Client: The target is the sulfurtransferase complex subunit TusB: MTDANLYLIQASFDSTTTSLAQLNAMYAPQDSVVLMGDAVLHQHHPLCAQLDKIYVLENDAEILNGHLAKNVHPIDYAAFATLCLAHQRCISLK

The starting antibody Fv is: VH: QITLKESGPTLVKPTQTLTLTCTVSGFSLSEHSVHWIRQPPGKALEWLGVIYSIGSTSYNAAFMSRLTITKDNSKNQVVLTMNNMDPVDTATYYCARGHYVDFEENYWGQGTLVTVSS VL: DIQMTQSPSSLSASVGDRVTITCKASQDIKKHLAWYQQKPGKAPKLLIYDASKRYTGVPDRFSGSGYGTDFTFTISSLQPEDIATYFCQQDFDQSLTFGQGTKLEIK

The predicted pose of the binder on its target:
Amino acid sequence: MTDANLYLIQASFDSTTTSLAQLNAMYAPQDSVVLMGDAVLHQHHPLCAQLDKIYVLENDAEILNGHLAKNVHPIDYAAFATLCLAHQRCISLK
Amino acid sequence: QITLKESGPTLVKPTQTLTLTCTVSGFSLSEHSVHWIRQPPGKALEWLGVIYSIGSTSYNAAFMSRLTITKDNSKNQVVLTMNNMDPVDTATYYCARGHYVDFEENYWGQGTLVTVSS
Amino acid sequence: DIQMTQSPSSLSASVGDRVTITCKASQDIKKHLAWYQQKPGKAPKLLIYDASKRYTGVPDRFSGSGYGTDFTFTISSLQPEDIATYFCQQDFDQSLTFGQGTKLEIK
Repeated sequence: MTDANLYLIQASFDSTTTSLAQLNAMYAPQDSVVLMGDAVLHQHHPLCAQLDKIYVLENDAEILNGHLAKNVHPIDYAAFATLCLAHQRCISLK
Repeated sequence: QITLKESGPTLVKPTQTLTLTCTVSGFSLSEHSVHWIRQPPGKALEWLGVIYSIGSTSYNAAFMSRLTITKDNSKNQVVLTMNNMDPVDTATYYCARGHYVDFEENYWGQGTLVTVSS
Repeated sequence: DIQMTQSPSSLSASVGDRVTITCKASQDIKKHLAWYQQKPGKAPKLLIYDASKRYTGVPDRFSGSGYGTDFTFTISSLQPEDIATYFCQQDFDQSLTFGQGTKLEIK
């Protein structure tokens, strides 16, 4: 439906800042971002904080123990599937 | 066909516990979150809480001391339990499928009016 | 919590009129505002999301605009079936906060 990219940030905790720098170089305003796994622990990183919305799978949000940044939104698997199908490309940054 | 339907008592006495059941069809509770929202007569909607697909919950702080949301995925049921009902809790209670992603559809049940009086 | 304030609380208009309703947020919510229509005895129905995007099946006469704290909902040519209460809702953070609504009647 949209000619936008979906970025999946799947990096380890230690390498997520590198992946966020890559995201920043490629990101356009219509693009969507999902933090996955341990990458969710970087939700307060300045490059995350400047984003309009960040999606996180419900299971990964449990790592944050209820301490979600305002722009971080838990999504279920059906919402994640819809998000993937709505974008022209899904790009994994590991 | 995606549907949600609320059921339970329409009259509850003060101090009693309200139990409402949301029965869903056309989607899996293992894949979608469900919210409870109420509307007192003539007043704004009030969000009560959500049960996520994985079973964890989040509640409106104003209600969390007396509110519990549970579910049974195999029965397609989400259950709201609200303790110590008071006449100010008189409202139409709705269950709804989540609205927190630009691409997710927004579905509400018809609602059920619960009156709290002696 | 983010407070949503609507105006007017009620209004009366004729078929064919342009109707405008405003919603103000207590803090910057960027584009993250939805508009709902609720007819008596019925559940709310989503009309507009992300401030300006029409939900599937919503007629062209319904539109929204705004960014930040000030938002506007417009019905370009009022129809008899548009009698309802209209309200905004923010989804900027994880809580759901609703405006108190605007009751729209036809003269």

Consultant: All structures and outcomes here come from computation, and none is measured.

Client: Numbering each chain sequentially, what does heavy-chain S53R/I54K in CDR-H2 do?

Consultant: Computed binding goes down sharply, so the start remains the baseline. Both original residues hydrogen-bond to Glu58 on a target helix, and the isoleucine also packs against target Glu62. Positive charges might seem suited to these acids, but the variant has no reliable docking arrangement. The longer side chains may not fit.

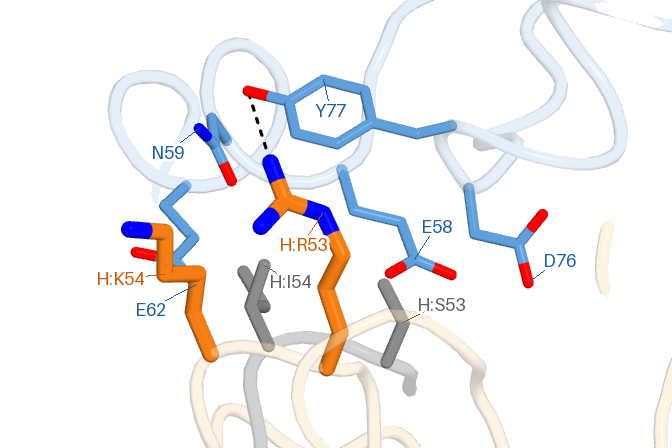
Heavy-chain S53R/I54K near target Glu58 and Glu62, with old side chains gray, new ones orange and target residues blue. Dashes in these pictures mark polar contacts in a single prediction; some don't hold up in repeat predictions, and the text doesn't count them.

Client: What about heavy-chain S58Y with light-chain H32F/F92Y?

Consultant: Computed binding goes up, and this becomes the baseline. Light-chain Tyr92 in CDR-L3 keeps the backbone hydrogen bond to target His73 and adds packing against target Lys70 and Asn71. Light-chain Phe32 in CDR-L1 loses histidine's hydrogen bond to target Asp52 but still rests against it. Heavy-chain Tyr58 makes no lasting contact. The added packing may help, though no edit is isolated.

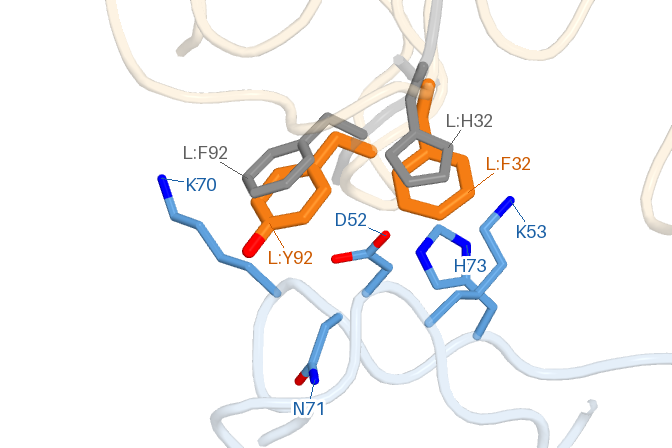
Light-chain H32F/F92Y beside target Asp52, Lys53, Lys70, Asn71 and His73.

Client: And light-chain K30R/Q94S?

Consultant: Computed binding goes up again, and both edits are kept. Light-chain Lys30 only grazes target Asp52, whereas arginine, with its several donor groups, forms a salt bridge there and hydrogen-bonds to the target backbone at Gln50 and Leu51. Light-chain Ser94 trades glutamine's packing against target Pro74 for hydrogen bonds to the target backbone at Lys70 and Val72. Either edit could contribute.

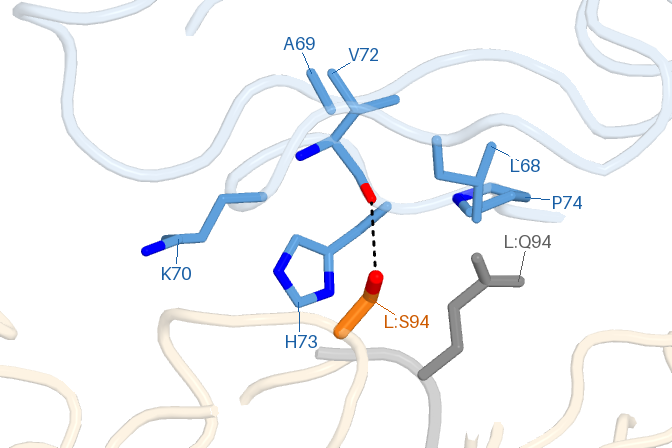
Light-chain Q94S with target Lys70, Val72, His73 and Pro74.

Client: How does heavy-chain Y100P in CDR-H3 fare?

Consultant: It takes computed binding up and joins the baseline. Tyrosine only brushes target Tyr55, while proline lightly touches target Lys53, Tyr55, Pro74 and Ile75. Such faint contacts explain little. Proline's compact ring restricts the backbone, so it may favor a loop shape that fits here.

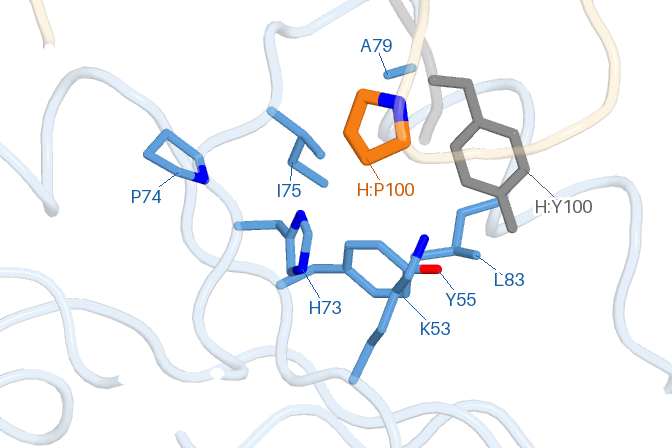
Heavy-chain Y100P among target Lys53, Tyr55, Pro74 and Ile75.

Client: What comes of heavy-chain F103Y with light-chain S94G?

Consultant: Computed binding goes far down, and neither edit stays. Glycine loses serine's hydrogen bonds to target Val72 and His73, and the salt bridge from light-chain Asp91 to target Lys53 disappears. Neither ring at heavy-chain position 103 holds a contact. That points toward glycine's missing hydroxyl and greater flexibility, without proving the cause.

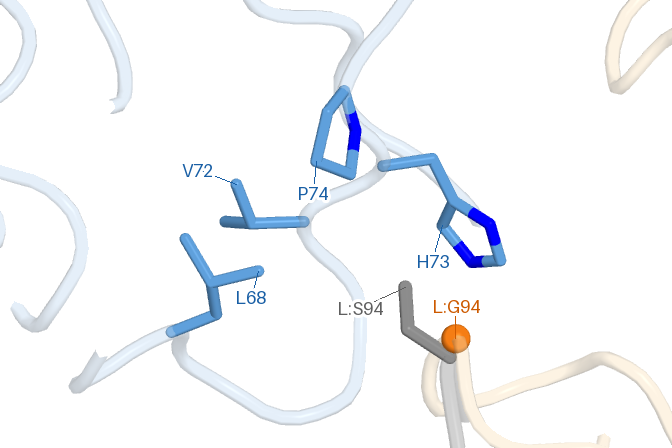
Light-chain S94G beside target Val72 and His73.

Client: And light-chain Y92H alone?

Consultant: Computed binding goes down, so tyrosine stays. Histidine preserves the backbone hydrogen bond to target His73 but gives up packing against target Asp52, Lys70 and Asn71. The larger ring seems better able to span these two target loops.

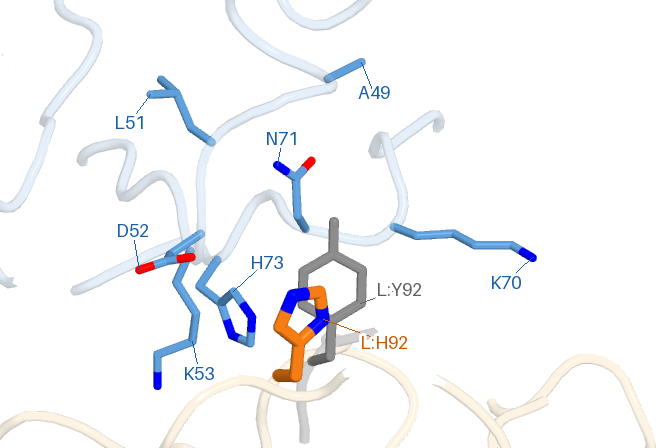
Light-chain Y92H with target Asp52, Lys70, Asn71 and His73.

Client: What about heavy-chain I54L/Y58I with light-chain D93A?

Consultant: This step sends computed binding down and is set aside. Heavy-chain Leu54 keeps contact with target Glu58 and Asn59 but loses Glu62, perhaps because leucine branches differently. Heavy-chain Ile58 still meets target Leu68, and light-chain Ala93 still meets target Lys70. Light-chain Asp91 also loses a backbone hydrogen bond to target His73, so the cost may be shared.

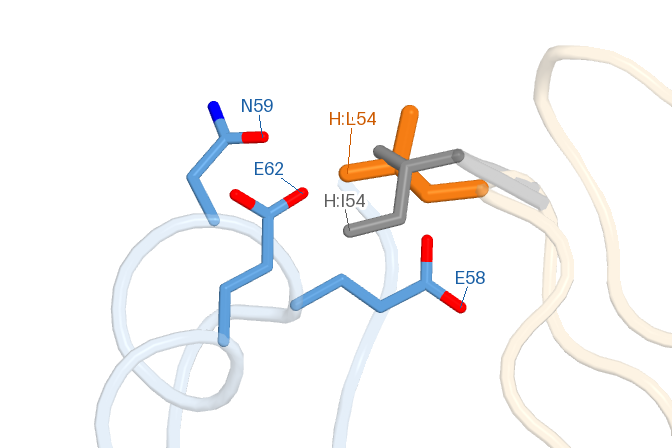
Heavy-chain I54L against target Glu58, Asn59 and Glu62.

Client: And heavy-chain P100E with light-chain F32W/D93H?

Consultant: Computed binding goes down steeply, and the baseline holds. Before the edits, proline skims target Pro74 and Ile75, phenylalanine lies against target Asp52 and Lys53, and aspartate meets target Lys70. The variant cannot be placed with confidence, so its contacts are unknown. Lost loop rigidity or tryptophan's bulk could be responsible.

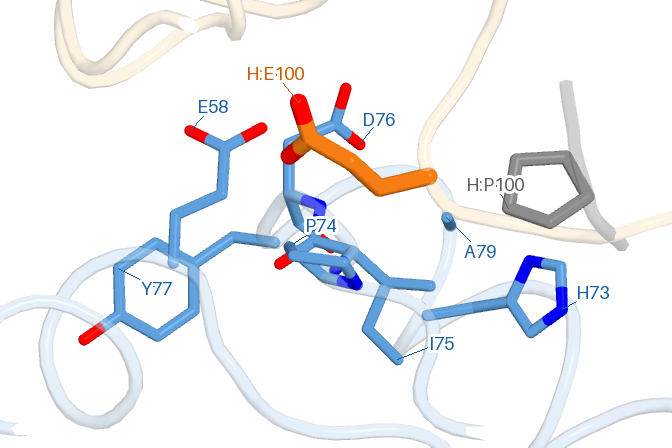
Heavy-chain P100E laid onto the baseline's pose, near target Pro74, Ile75 and Asp76.

Client: What happens with heavy-chain H32N and light-chain R30K?

Consultant: Computed binding goes down, and both are dropped. Lysine keeps the charge but loses arginine's salt bridge to target Asp52 and its hydrogen bonds to the nearby target backbone. Heavy-chain position 32, in CDR-H1, makes only glancing contact either way. Positive charge alone is probably not enough at light-chain position 30.

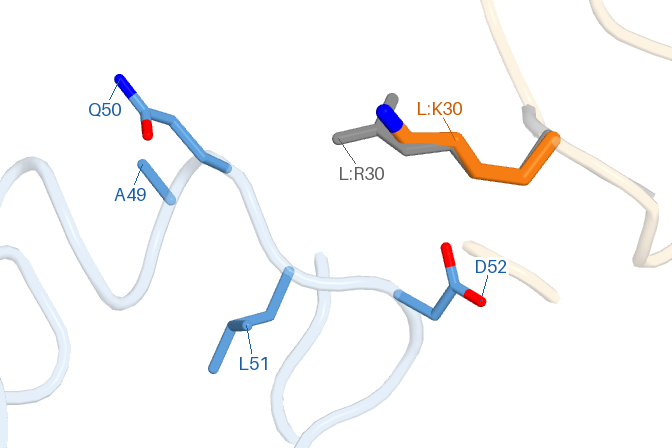
Light-chain R30K beside target Ala49, Gln50, Leu51 and Asp52.

Client: How about heavy-chain Y58R with light-chain D93Y?

Consultant: With that pair, computed binding goes down, leaving the baseline unchanged. The positions still pack against target Leu68 and Lys70, respectively. Heavy-chain Ser56 gains a hydrogen bond to target Glu62, while light-chain Asp91 loses one to target His73. This exchange does not clearly explain the decline.

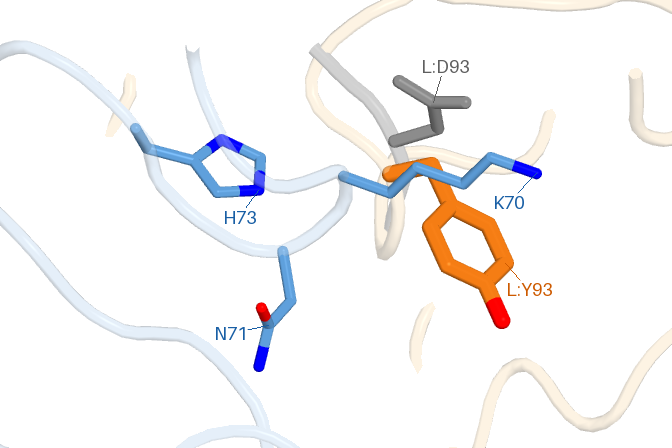
Light-chain D93Y near target Lys70, Asn71 and His73.

Client: And heavy-chain E31D/S33A/F103P?

Consultant: Computed binding goes up, and all three carry forward. On the heavy chain, Asp31 still grazes target Asp76, Ala33 loses serine's faint touch there, and position 103 remains without steady contact. The contacts do not account for the gain, which might reflect loop shape.

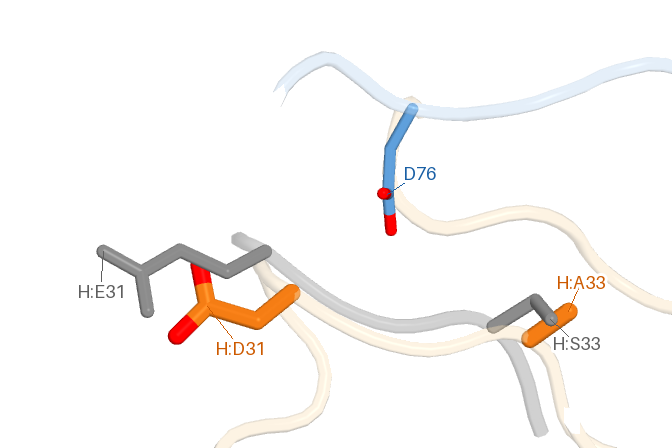
Heavy-chain E31D/S33A near target Asp76.

Client: What does heavy-chain H99N/D102N do?

Consultant: It moves computed binding up, giving a new baseline. Heavy-chain Asn99 keeps histidine's contact with target Ala79 but not Thr82, and position 102 holds no contact before or after. Between them, heavy-chain Pro100 gains a backbone hydrogen bond to target Lys53 and shifts packing from target Ala79 to His73. The edits may act by resettling CDR-H3.

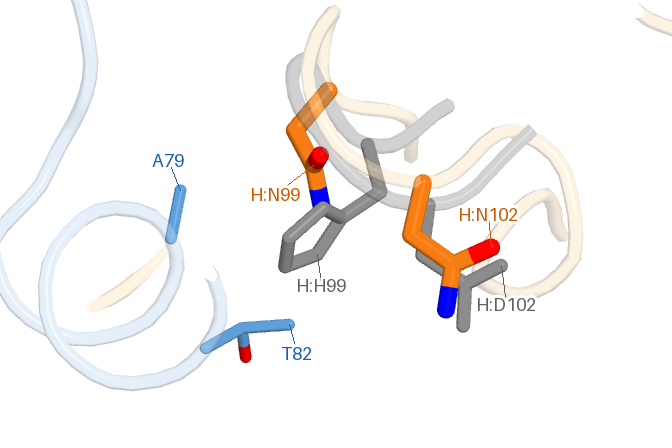
Heavy-chain H99N/D102N with target Ala79 and Thr82.

Client: What if heavy-chain P100Y is applied now?

Consultant: Computed binding goes down by a wide margin, so proline stays. Tyrosine retains the backbone hydrogen bond to target Lys53 and packing against target His73, but loses target Ile75. That seems a small change for so large a drop, suggesting that proline also shapes the loop.

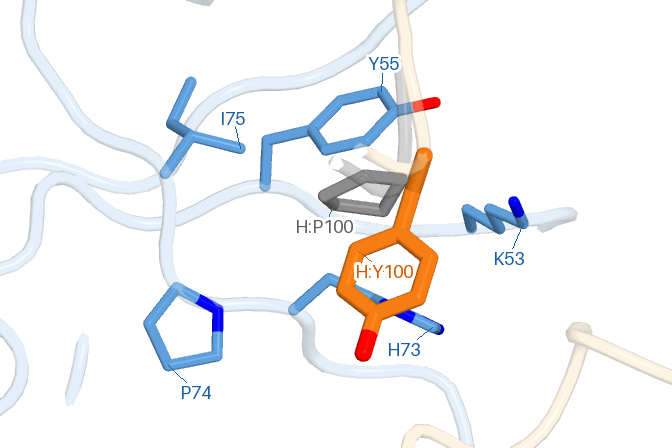
Heavy-chain P100Y among target Lys53, His73 and Ile75.

Client: And heavy-chain Y58A with light-chain R30G/F32H?

Consultant: Computed binding goes far down, and none is kept. Alanine lacks the reach of heavy-chain Tyr58 to target Leu68. Glycine forfeits arginine's salt bridge to target Asp52 and its hydrogen bonds to the adjacent backbone. Light-chain His32 regains a hydrogen bond to target Asp52, apparently too little to compensate.

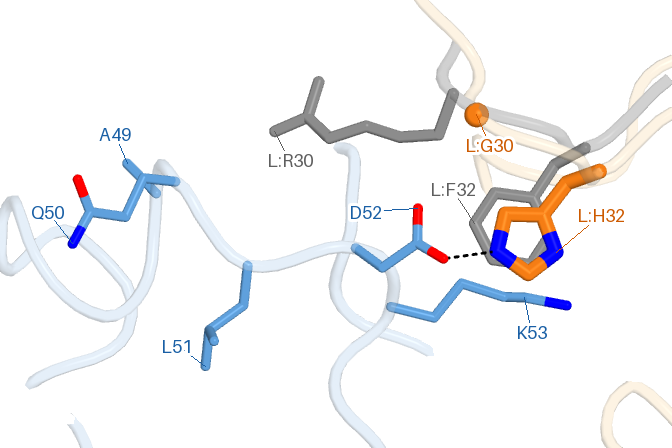
Light-chain R30G/F32H beside target Gln50, Leu51, Asp52 and Lys53.

Client: What about heavy-chain D31R with light-chain R30L/D91Y?

Consultant: Computed binding goes down heavily, and the baseline stands. Light-chain Arg30 and Asp91 form salt bridges with target Asp52 and Lys53, which their uncharged replacements cannot make. Heavy-chain Asp31 is only at the fringe. No dependable complex emerges, so blaming the lost charge pairs is an inference.

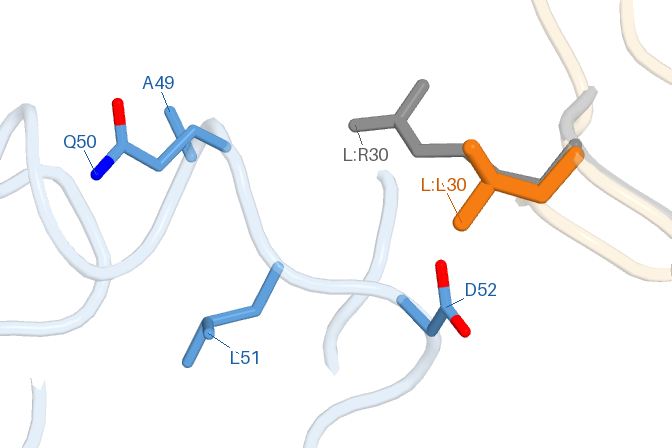
Light-chain R30L laid onto the baseline's pose, near target Gln50, Leu51 and Asp52.

Client: Which design is best overall?

Consultant: It carries heavy-chain E31D/S33A/S58Y/H99N/Y100P/D102N/F103P and light-chain K30R/H32F/F92Y/Q94S. Its computed binding is far above the start's, and its interface is confidently predicted.

Its sequence is: VH: QITLKESGPTLVKPTQTLTLTCTVSGFSLSDHAVHWIRQPPGKALEWLGVIYSIGSTYYNAAFMSRLTITKDNSKNQVVLTMNNMDPVDTATYYCARGNPVNPEENYWGQGTLVTVSS VL: DIQMTQSPSSLSASVGDRVTITCKASQDIRKFLAWYQQKPGKAPKLLIYDASKRYTGVPDRFSGSGYGTDFTFTISSLQPEDIATYFCQQDYDSSLTFGQGTKLEIK

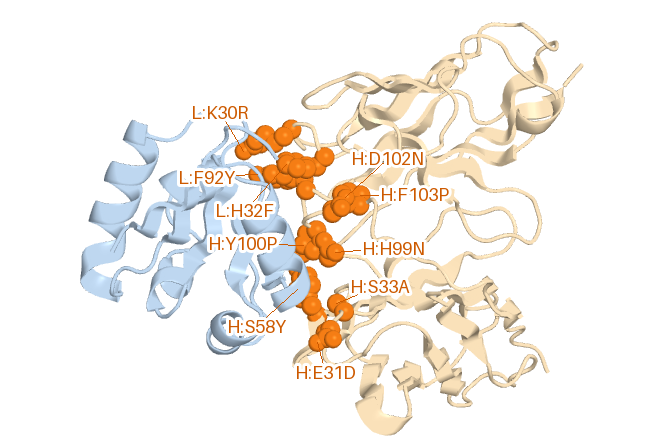
The whole final complex, with the target pale blue, the binder pale orange and side chains that differ from the start as orange spheres.

Client: What does this target want from a binder?

Consultant: On the light chain, the predictions favor Arg30 and Asp91 as charge partners for target Asp52 and Lys53, with Phe32 packed alongside. They also favor Tyr92's large ring across the target loops and a small, polar Ser94 that hydrogen-bonds along target Lys70 to His73.

On the heavy chain, they favor small Ser53 and branched Ile54 at the target's Glu58 helix, with Tyr52 against target Pro74 and Tyr58 against target Leu68. Rigid heavy-chain Pro100 meets target His73 and Ile75, and its hydrophobic neighbor Val101 meets target Tyr55, Ala79 and Leu83.

Single edits argue against tyrosine at heavy-chain position 100 and histidine at light-chain position 92. Combined edits warn, less directly, against long positive side chains at heavy-chain positions 53 and 54, glycine at light-chain position 94, and giving up light-chain Arg30 or Asp91.